Designing a nanobody against a bacterial sulfur carrier protein

The target, the sulfur carrier subunit of a bacterial molybdopterin synthase, poses a problem of mixed chemistry. Its site sets oily and aromatic side chains among charges of both signs, and a binder must cover the former without stranding the latter. All structures and outcomes here are computed, so experiments might show different effects on binding.

Target sequence: MIVEVRYFAVLRERAGLAAESVETAVGTAAELYDELAARHAFDLPRTLLRVAVNEEFADWSHRLSPGDRIVFIPPVAGG

Starting nanobody: EVQLVESGGGLVQPGGSLRLSCAASGSTFSIYLMAWYRQAPGKGRELVAGISRNGRTYYADSVKGRFTISRDNAKNTLYLQMNSLRPEDTAVYYCAFLYFSWDHDKLEDYWGQGTLVTVSS

Modelled complex:
Amino acid sequence: MIVEVRYFAVLRERAGLAAESVETAVGTAAELYDELAARHAFDLPRTLLRVAVNEEFADWSHRLSPGDRIVFIPPVAGG
Amino acid sequence: EVQLVESGGGLVQPGGSLRLSCAASGSTFSIYLMAWYRQAPGKGRELVAGISRNGRTYYADSVKGRFTISRDNAKNTLYLQMNSLRPEDTAVYYCAFLYFSWDHDKLEDYWGQGTLVTVSS
Repeated sequence: MIVEVRYFAVLRERAGLAAESVETAVGTAAELYDELAARHAFDLPRTLLRVAVNEEFADWSHRLSPGDRIVFIPPVAGG
Repeated sequence: EVQLVESGGGLVQPGGSLRLSCAASGSTFSIYLMAWYRQAPGKGRELVAGISRNGRTYYADSVKGRFTISRDNAKNTLYLQMNSLRPEDTAVYYCAFLYFSWDHDKLEDYWGQGTLVTVSS
């Protein structure tokens, strides 16, 4: 399935891009973060992040749907 | 700009209850995703509870069934009801308001100064 991912703050800096369309076979937001953390060498554990799906808070067990708009939010972010 | 002021912290015995408040001033309350974080001595800050714009709530496993996040849009106030408190809940509690717009690629994160909760016999 394809989902849309956006990064902010340290995650944007590490990824070197603000947003990407991600083709993935994983089923949850947690699994997606782990996949992307390996790809981009993120070193922030999920316990320090918030995840939002379609502009609302989600938990890490959220089941991904095609076209989901996903943001991983570090605990300190500028405006 | 949003200004956040937490209150309601204090010393409580194990098994006790406290209600934290986070008063917000500034812009429209309803556009924010809201959360409570806590930071225990010598540890990192952790998410405790969150509430989305549509009212859906999220809780860390360590507090499920004991803590309740709620809000009063008329008073621009976020609440955390903490019941069955344990020594492990001792921390500085912070409220945080997040504005996020996908279409404008915008993220604004506002934090209060924190309120101390001590759970000790």

Numbering is sequential along each chain and follows no antibody scheme. Every edit is to the binder, and each design is compared with the baseline, the best design so far.

Problem: The first design has arginine in place of Tyr58, a CDR2 residue resting against the target's Asp59. Could you say whether the predicted change is favourable?

Solution: Yes, it is predicted to be favourable and becomes the baseline. The binder shifts, and both Arg58 and its own Arg56 form salt bridges with the target's Glu56. Charge pairing probably outweighs the loss of hydrogen bonds from CDR2 to the target's backbone.

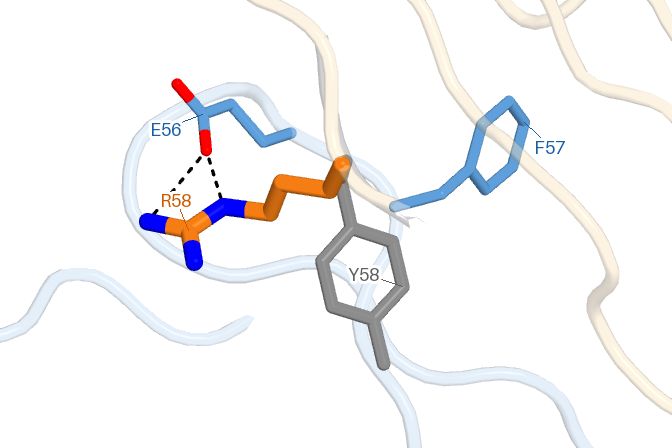
Arginine in place of Tyr58 near the target's Glu56 and Phe57, with the old side chain gray, the new one orange and target residues blue. Throughout, dashed lines are the polar contacts of just the one model drawn; only those that persist from model to model count as bonds in the text.

Problem: Arg53, in CDR2, forms a salt bridge with the target's Glu55. Would you expect tyrosine in its place to loosen the binder's hold?

Solution: Yes, the predicted hold loosens, and the baseline stays. The complex cannot be modelled with confidence, so blaming the missing positive charge is only an inference.

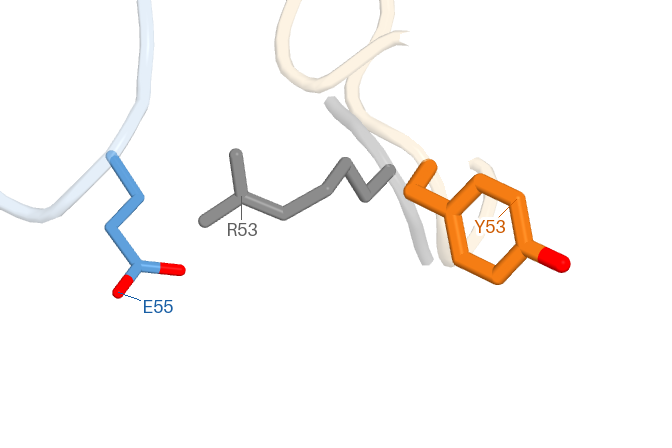
Tyrosine in place of Arg53, overlaid on the earlier pose near the target's Glu55.

Problem: This design has tryptophan in place of Ser101, which grazes the target's Arg6 and Phe8, and glutamate in place of Tyr110, which has no steady contact. Do these CDR3 edits gain or lose affinity?

Solution: Predicted affinity falls sharply, and both are dropped. No reliable binding arrangement emerges. Tryptophan may be too bulky here, but neither edit can be singled out.

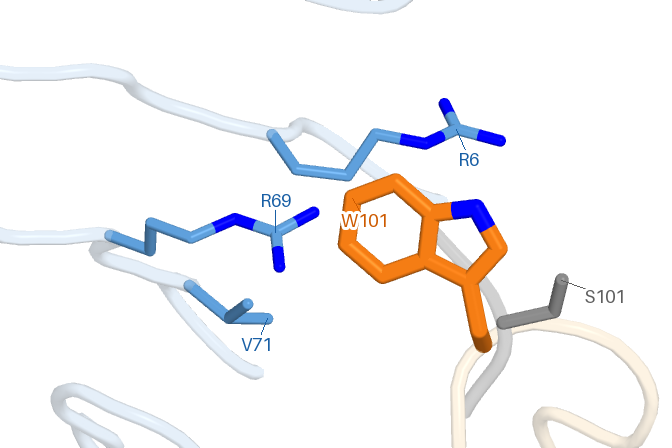
Tryptophan in place of Ser101, overlaid on the earlier pose near the target's Arg6, Arg69 and Val71.

Problem: In CDR3, Phe100 lies against the target's Phe8, Glu55 and Val71, while the backbone of His104 hydrogen-bonds to the target's Arg6. What is your call on tyrosine in place of Phe100 with aspartate in place of His104: keep, cut or indifferent?

Solution: Keep both; predicted binding improves. Tyr100 retains the ring's contacts, reaches the target's Ala52 and hydrogen-bonds to the backbone of Glu55. Asp104 preserves the bond to Arg6. The new hydroxyl or the added negative charge near that arginine could be responsible.

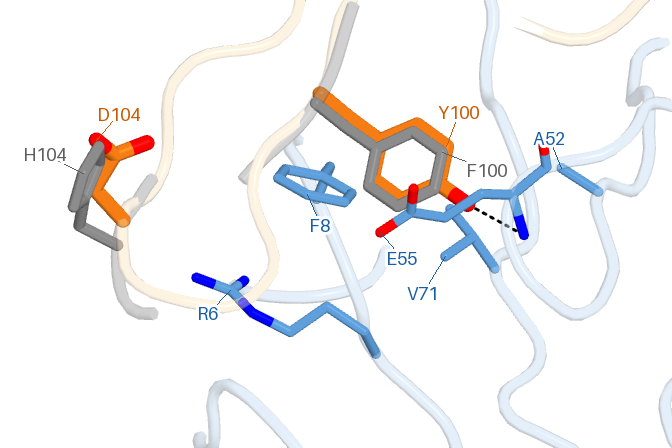
Tyrosine in place of Phe100 and aspartate in place of His104, with the target's Arg6, Phe8, Ala52, Glu55 and Val71.

Problem: Leu33, in CDR1, touches the target's Glu55 and Phe57. Is glutamate in its place a favourable change?

Solution: No, it is predicted to be unfavourable and is discarded. Glu33 touches only Phe57, and the binder's Leu47 loses the target's Phe57 and Ala58. An acid probably sits poorly between an aromatic ring and another acid.

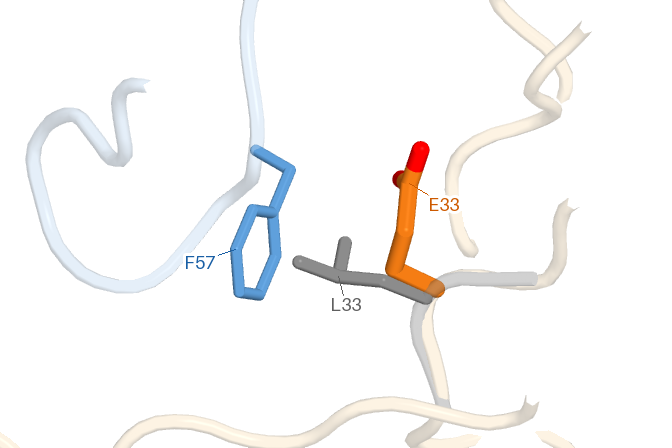
Glutamate in place of Leu33, beside the target's Phe57.

Problem: Ala35, also in CDR1, sits against the target's Phe57. Would you expect valine in its place to loosen the hold?

Solution: Yes, the modelled hold loosens, so alanine stays. The binder shifts, Val35 finds no steady partner, and the binder's Leu47 again leaves Phe57. There may be too little room for a branched side chain.

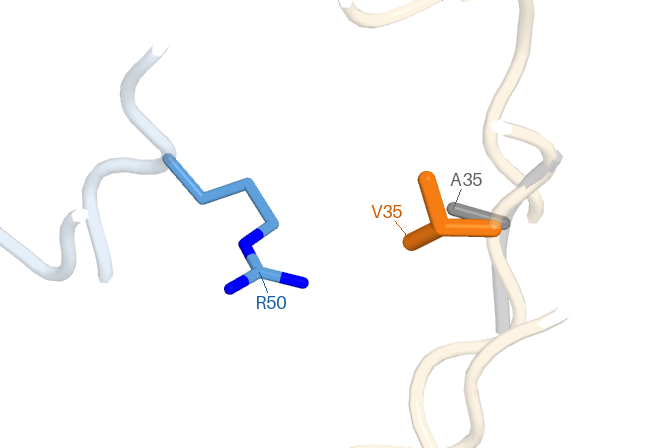
Valine in place of Ala35, with the target's Arg50.

Problem: Leu107, in CDR3, covers the target's Phe8, Ile73, Pro74 and Val76. Explain whether isoleucine in its place gains or loses affinity.

Solution: It gains predicted affinity and joins the baseline. Ile107 touches only Phe8 and Val76, so the contacts do not explain the gain. Its different branching may suit the loop's shape.

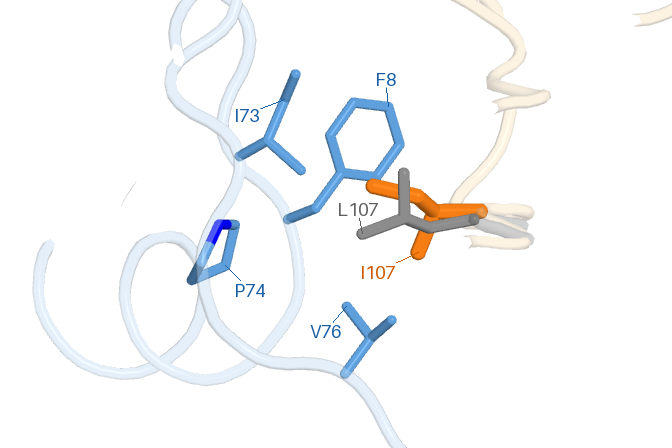
Isoleucine in place of Leu107, with the target's Phe8, Ile73, Pro74 and Val76.

Problem: Arg53 pairs with the target's Glu55, and Tyr100 rests on the target's Phe8 and Val71. Give me a call on lysine in place of each: keep, cut or indifferent?

Solution: Cut; predicted binding is far worse, and the binder's placement becomes uncertain. Lys53 conserves a charge whereas Lys100 brings one to an oily patch, making the latter the likelier, though unproven, cause.

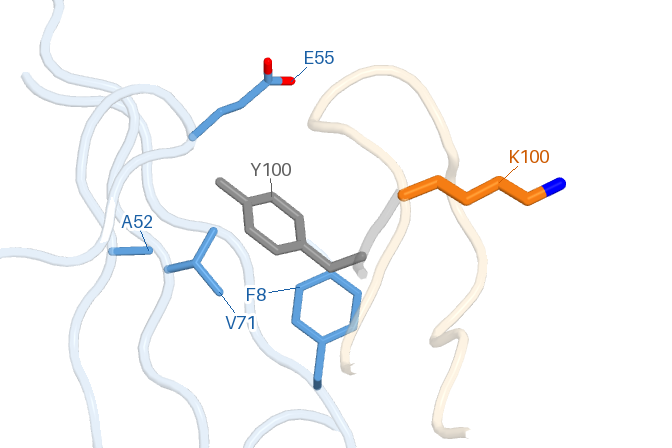
Lysine in place of Tyr100, with the target's Phe8, Ala52, Glu55 and Val71.

Problem: Leu33 still touches the target's Glu55 and Phe57. Could you say whether isoleucine in its place is favourable?

Solution: The prediction is about neutral, and the baseline stands. Ile33 keeps those neighbours and adds the target's Glu56. Either hydrophobic side chain seems to cover Phe57 adequately.

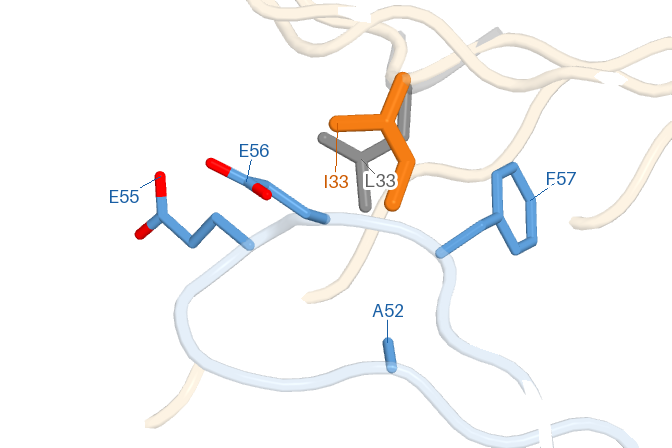
Isoleucine in place of Leu33, with the target's Ala52, Glu55, Glu56 and Phe57.

Problem: Tyr100 spans the target's Phe8 and Val71. Would you expect isoleucine in its place to loosen the hold?

Solution: Yes, the predicted hold loosens greatly, so tyrosine stays. Ile100 keeps Val71 but loses Phe8, and the binder's Asp104 loses its backbone bond to the target's Arg6. Oiliness alone seems insufficient; the reach and flat face of a ring probably matter.

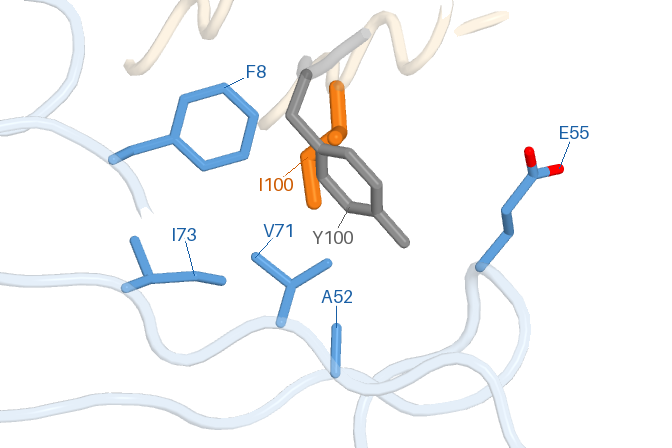
Isoleucine in place of Tyr100, with the target's Phe8, Val71 and Ile73.

Problem: This design has isoleucine in place of Leu33, proline in place of Ser52, leucine in place of Ala96 and valine in place of Tyr100. On the target, Leu33 touches Glu55 and Phe57, Ser52 brushes Glu55 and Glu56, Ala96 brushes Arg50 and Phe57, and Tyr100 covers Phe8 and Val71. Does affinity rise or fall?

Solution: Predicted affinity falls steeply, and nothing is kept. Val100 trades Phe8 and Val71 for Glu55, while Pro52 and Leu96 make only glancing contact. Losing the ring is a plausible cause, though the other edits may contribute.

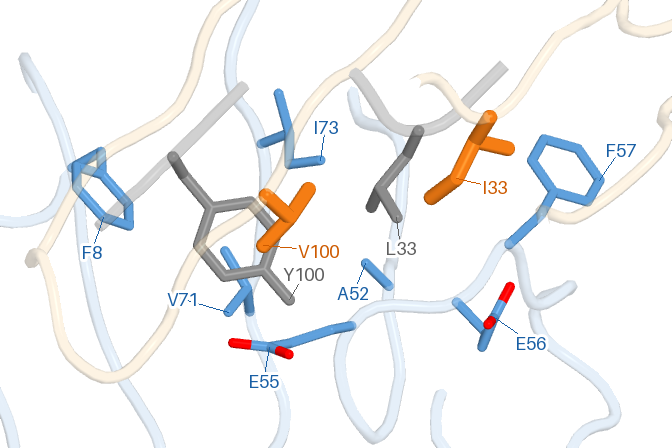
Valine in place of Tyr100 and isoleucine in place of Leu33, with the target's Phe8, Glu55, Phe57 and Val71.

Problem: Now proline is in place of Ser52, tyrosine in place of Arg56, lysine in place of Tyr100 and alanine in place of Ser101. The serines only skim the target, Arg56 pairs with its Glu56, and Tyr100 covers its Phe8 and Val71. Keep, cut or indifferent?

Solution: Cut; computed binding is much worse, with no trustworthy model of the complex. Removing both a salt bridge and the aromatic ring could explain this, but the blame cannot be divided.

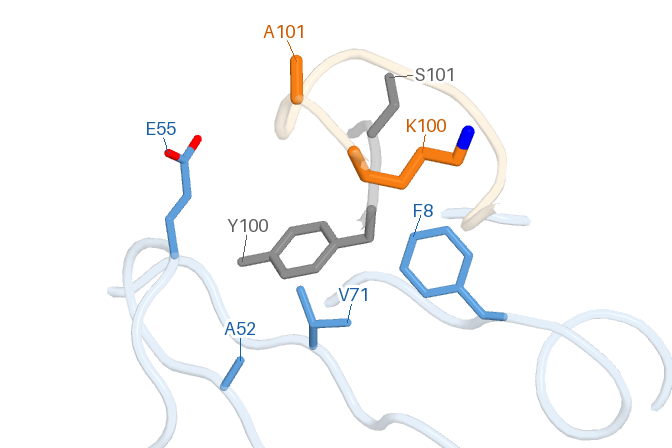
Lysine in place of Tyr100 and alanine in place of Ser101, with the target's Phe8, Glu55 and Val71.

Problem: Asp105, in CDR3, forms salt bridges with the target's Arg6 and Arg12. Is alanine in its place favourable?

Solution: No, it is predicted to be strongly unfavourable and is dropped. Ala105 only grazes those arginines and the target's Phe8. With no other edit present, the lost charge pairing is the likely cause.

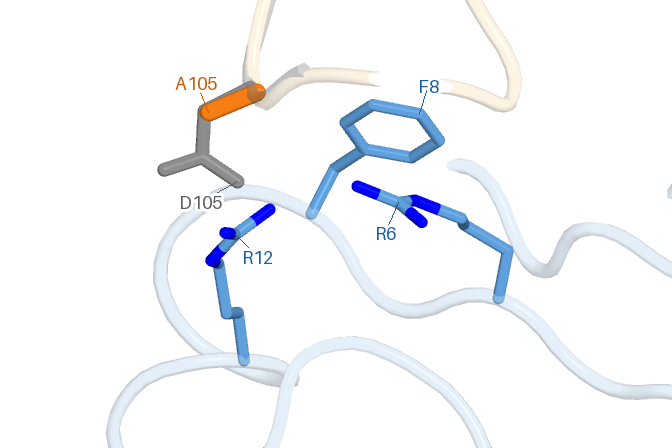
Alanine in place of Asp105, with the target's Arg6, Phe8 and Arg12.

Problem: This design has isoleucine in place of Leu33, aspartate in place of Gly55, alanine in place of Thr57 and leucine in place of Asp109. Leu33 touches the target's Glu55 and Phe57, and the two CDR2 residues lack steady contacts. Asp109, in CDR3, pairs with the target's Arg50 and touches its Val76. Would you expect a looser hold?

Solution: No, the predicted hold tightens, and all four edits enter the baseline. Leu109 settles on the target's Phe57 and Ile73, and the binder's Tyr37 and Ala96 also close on Phe57. Ile33 adds the target's Glu56, while the binder's Asp55 and Ala57 still lack steady partners. Better hydrophobic burial may outweigh the lost salt bridge, although Leu109 is never tested alone.

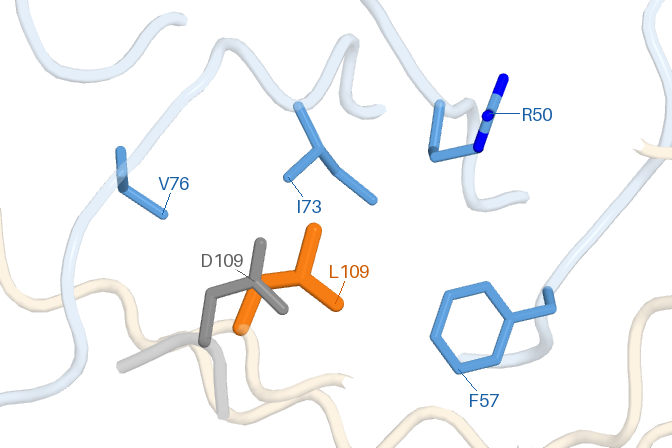
Leucine in place of Asp109, with the target's Arg50, Phe57, Ile73 and Val76.

Problem: Trp102, in CDR3, lies across the target's Glu4, Val5, Arg6, Arg69, Ile70 and Val71, with a backbone hydrogen bond to Arg6. Explain whether phenylalanine in its place gains or loses affinity.

Solution: It loses predicted affinity, so tryptophan stays. Phe102 touches only Arg6, without the hydrogen bond. The smaller ring apparently cannot span the neighbouring strands.

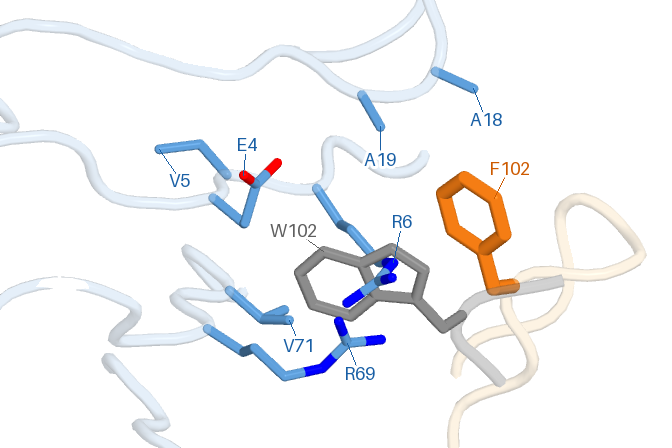
Phenylalanine in place of Trp102, with the target's Glu4, Val5, Arg6, Arg69 and Val71.

Problem: In CDR3, Phe97 has no steady contact and Lys106 just brushes the target's Phe8. What is your call on proline in place of Phe97 with asparagine in place of Lys106?

Solution: Cut; predicted binding worsens greatly. Contacts at both positions are unchanged and explain little. Proline may distort the base of the loop, as the binder's adjacent Ala96 loses the target's Phe57.

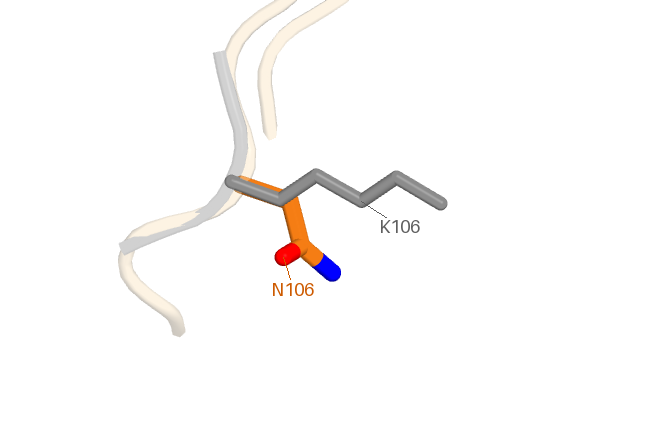
Asparagine in place of Lys106, with no target residue close enough to draw.

Problem: In the present baseline, Arg53 still pairs with the target's Glu55. Could you say whether tyrosine in its place is favourable here?

Solution: No, the prediction is again unfavourable, and arginine stays. Tyr53 leans on Glu55 but cannot form a salt bridge, and the binder's Asp105 loses its pairing with the target's Arg6. Touching this acid seems a poor substitute for balancing its charge.

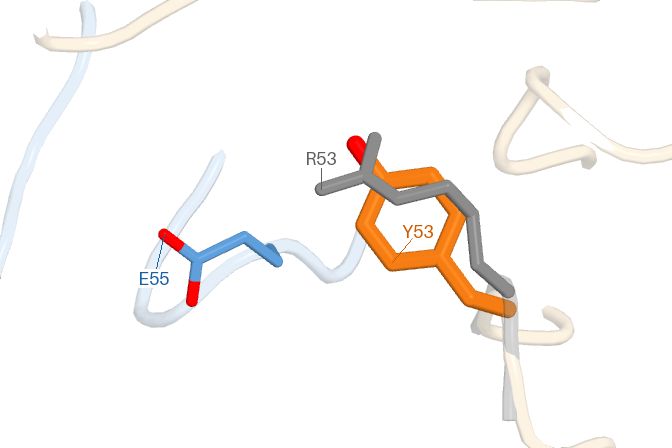
Tyrosine in place of Arg53, beside the target's Glu55.

Problem: Thr28, in CDR1, has no steady contact with the target. Would you expect serine in its place to loosen the hold?

Solution: No, the predicted hold is about the same, and the baseline stands. Ser28 also lacks a partner, which probably explains why the edit matters little.

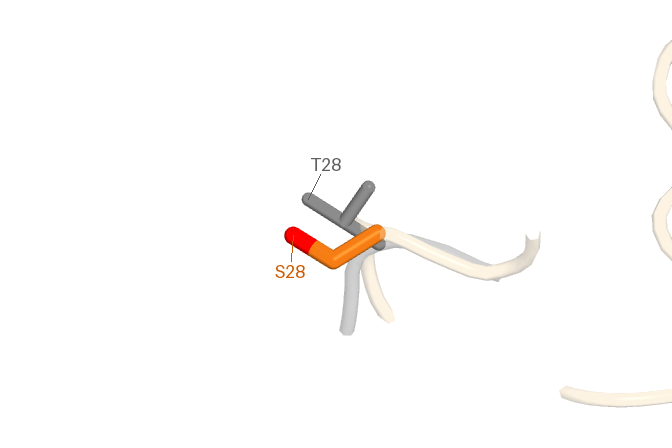
Serine in place of Thr28, with no target residue close enough to draw.

The best design carries Ile33, Asp55, Ala57, Arg58, Tyr100, Asp104, Ile107 and Leu109. It is predicted to bind far better than the starting nanobody, through a confidently modelled interface.

Final sequence: EVQLVESGGGLVQPGGSLRLSCAASGSTFSIYIMAWYRQAPGKGRELVAGISRNDRARYADSVKGRFTISRDNAKNTLYLQMNSLRPEDTAVYYCAFLYYSWDDDKIELYWGQGTLVTVSS

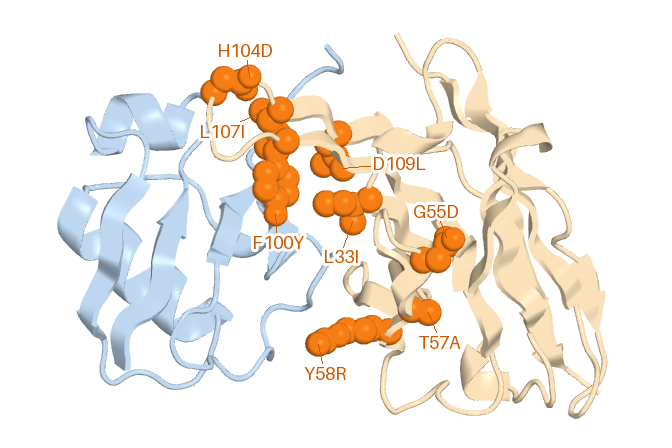
The final complex, with the target pale blue, the binder pale orange and side chains that differ from the start as orange spheres.

The predictions favour a binder with an aromatic and oily centre flanked by matched charges. Position 100 wants an aromatic ring over the target's Phe8 and Val71, and position 102 wants tryptophan across the strands bearing Arg6 and Arg69. The binder's Ile33, Tyr37, Leu47, Leu98 and Leu109 gather around the target's Phe57, with a small alanine at 35, while its Ile107 covers Phe8 and Ile73. The binder's Asp105 meets the target's Arg6 and Arg12, and its arginines at 53, 56 and 58 meet Glu55 and Glu56.

The same predictions argue against an acid at binder position 33, extra bulk at 35, a non-aromatic residue at 100, a smaller ring at 102 and removing the charge at 53 or 105. Prolines at 52 and 97 and tryptophan at 101 are suspect, though tested only alongside other edits. The salt bridge to the target's Arg50 appears dispensable when hydrophobic packing takes its place.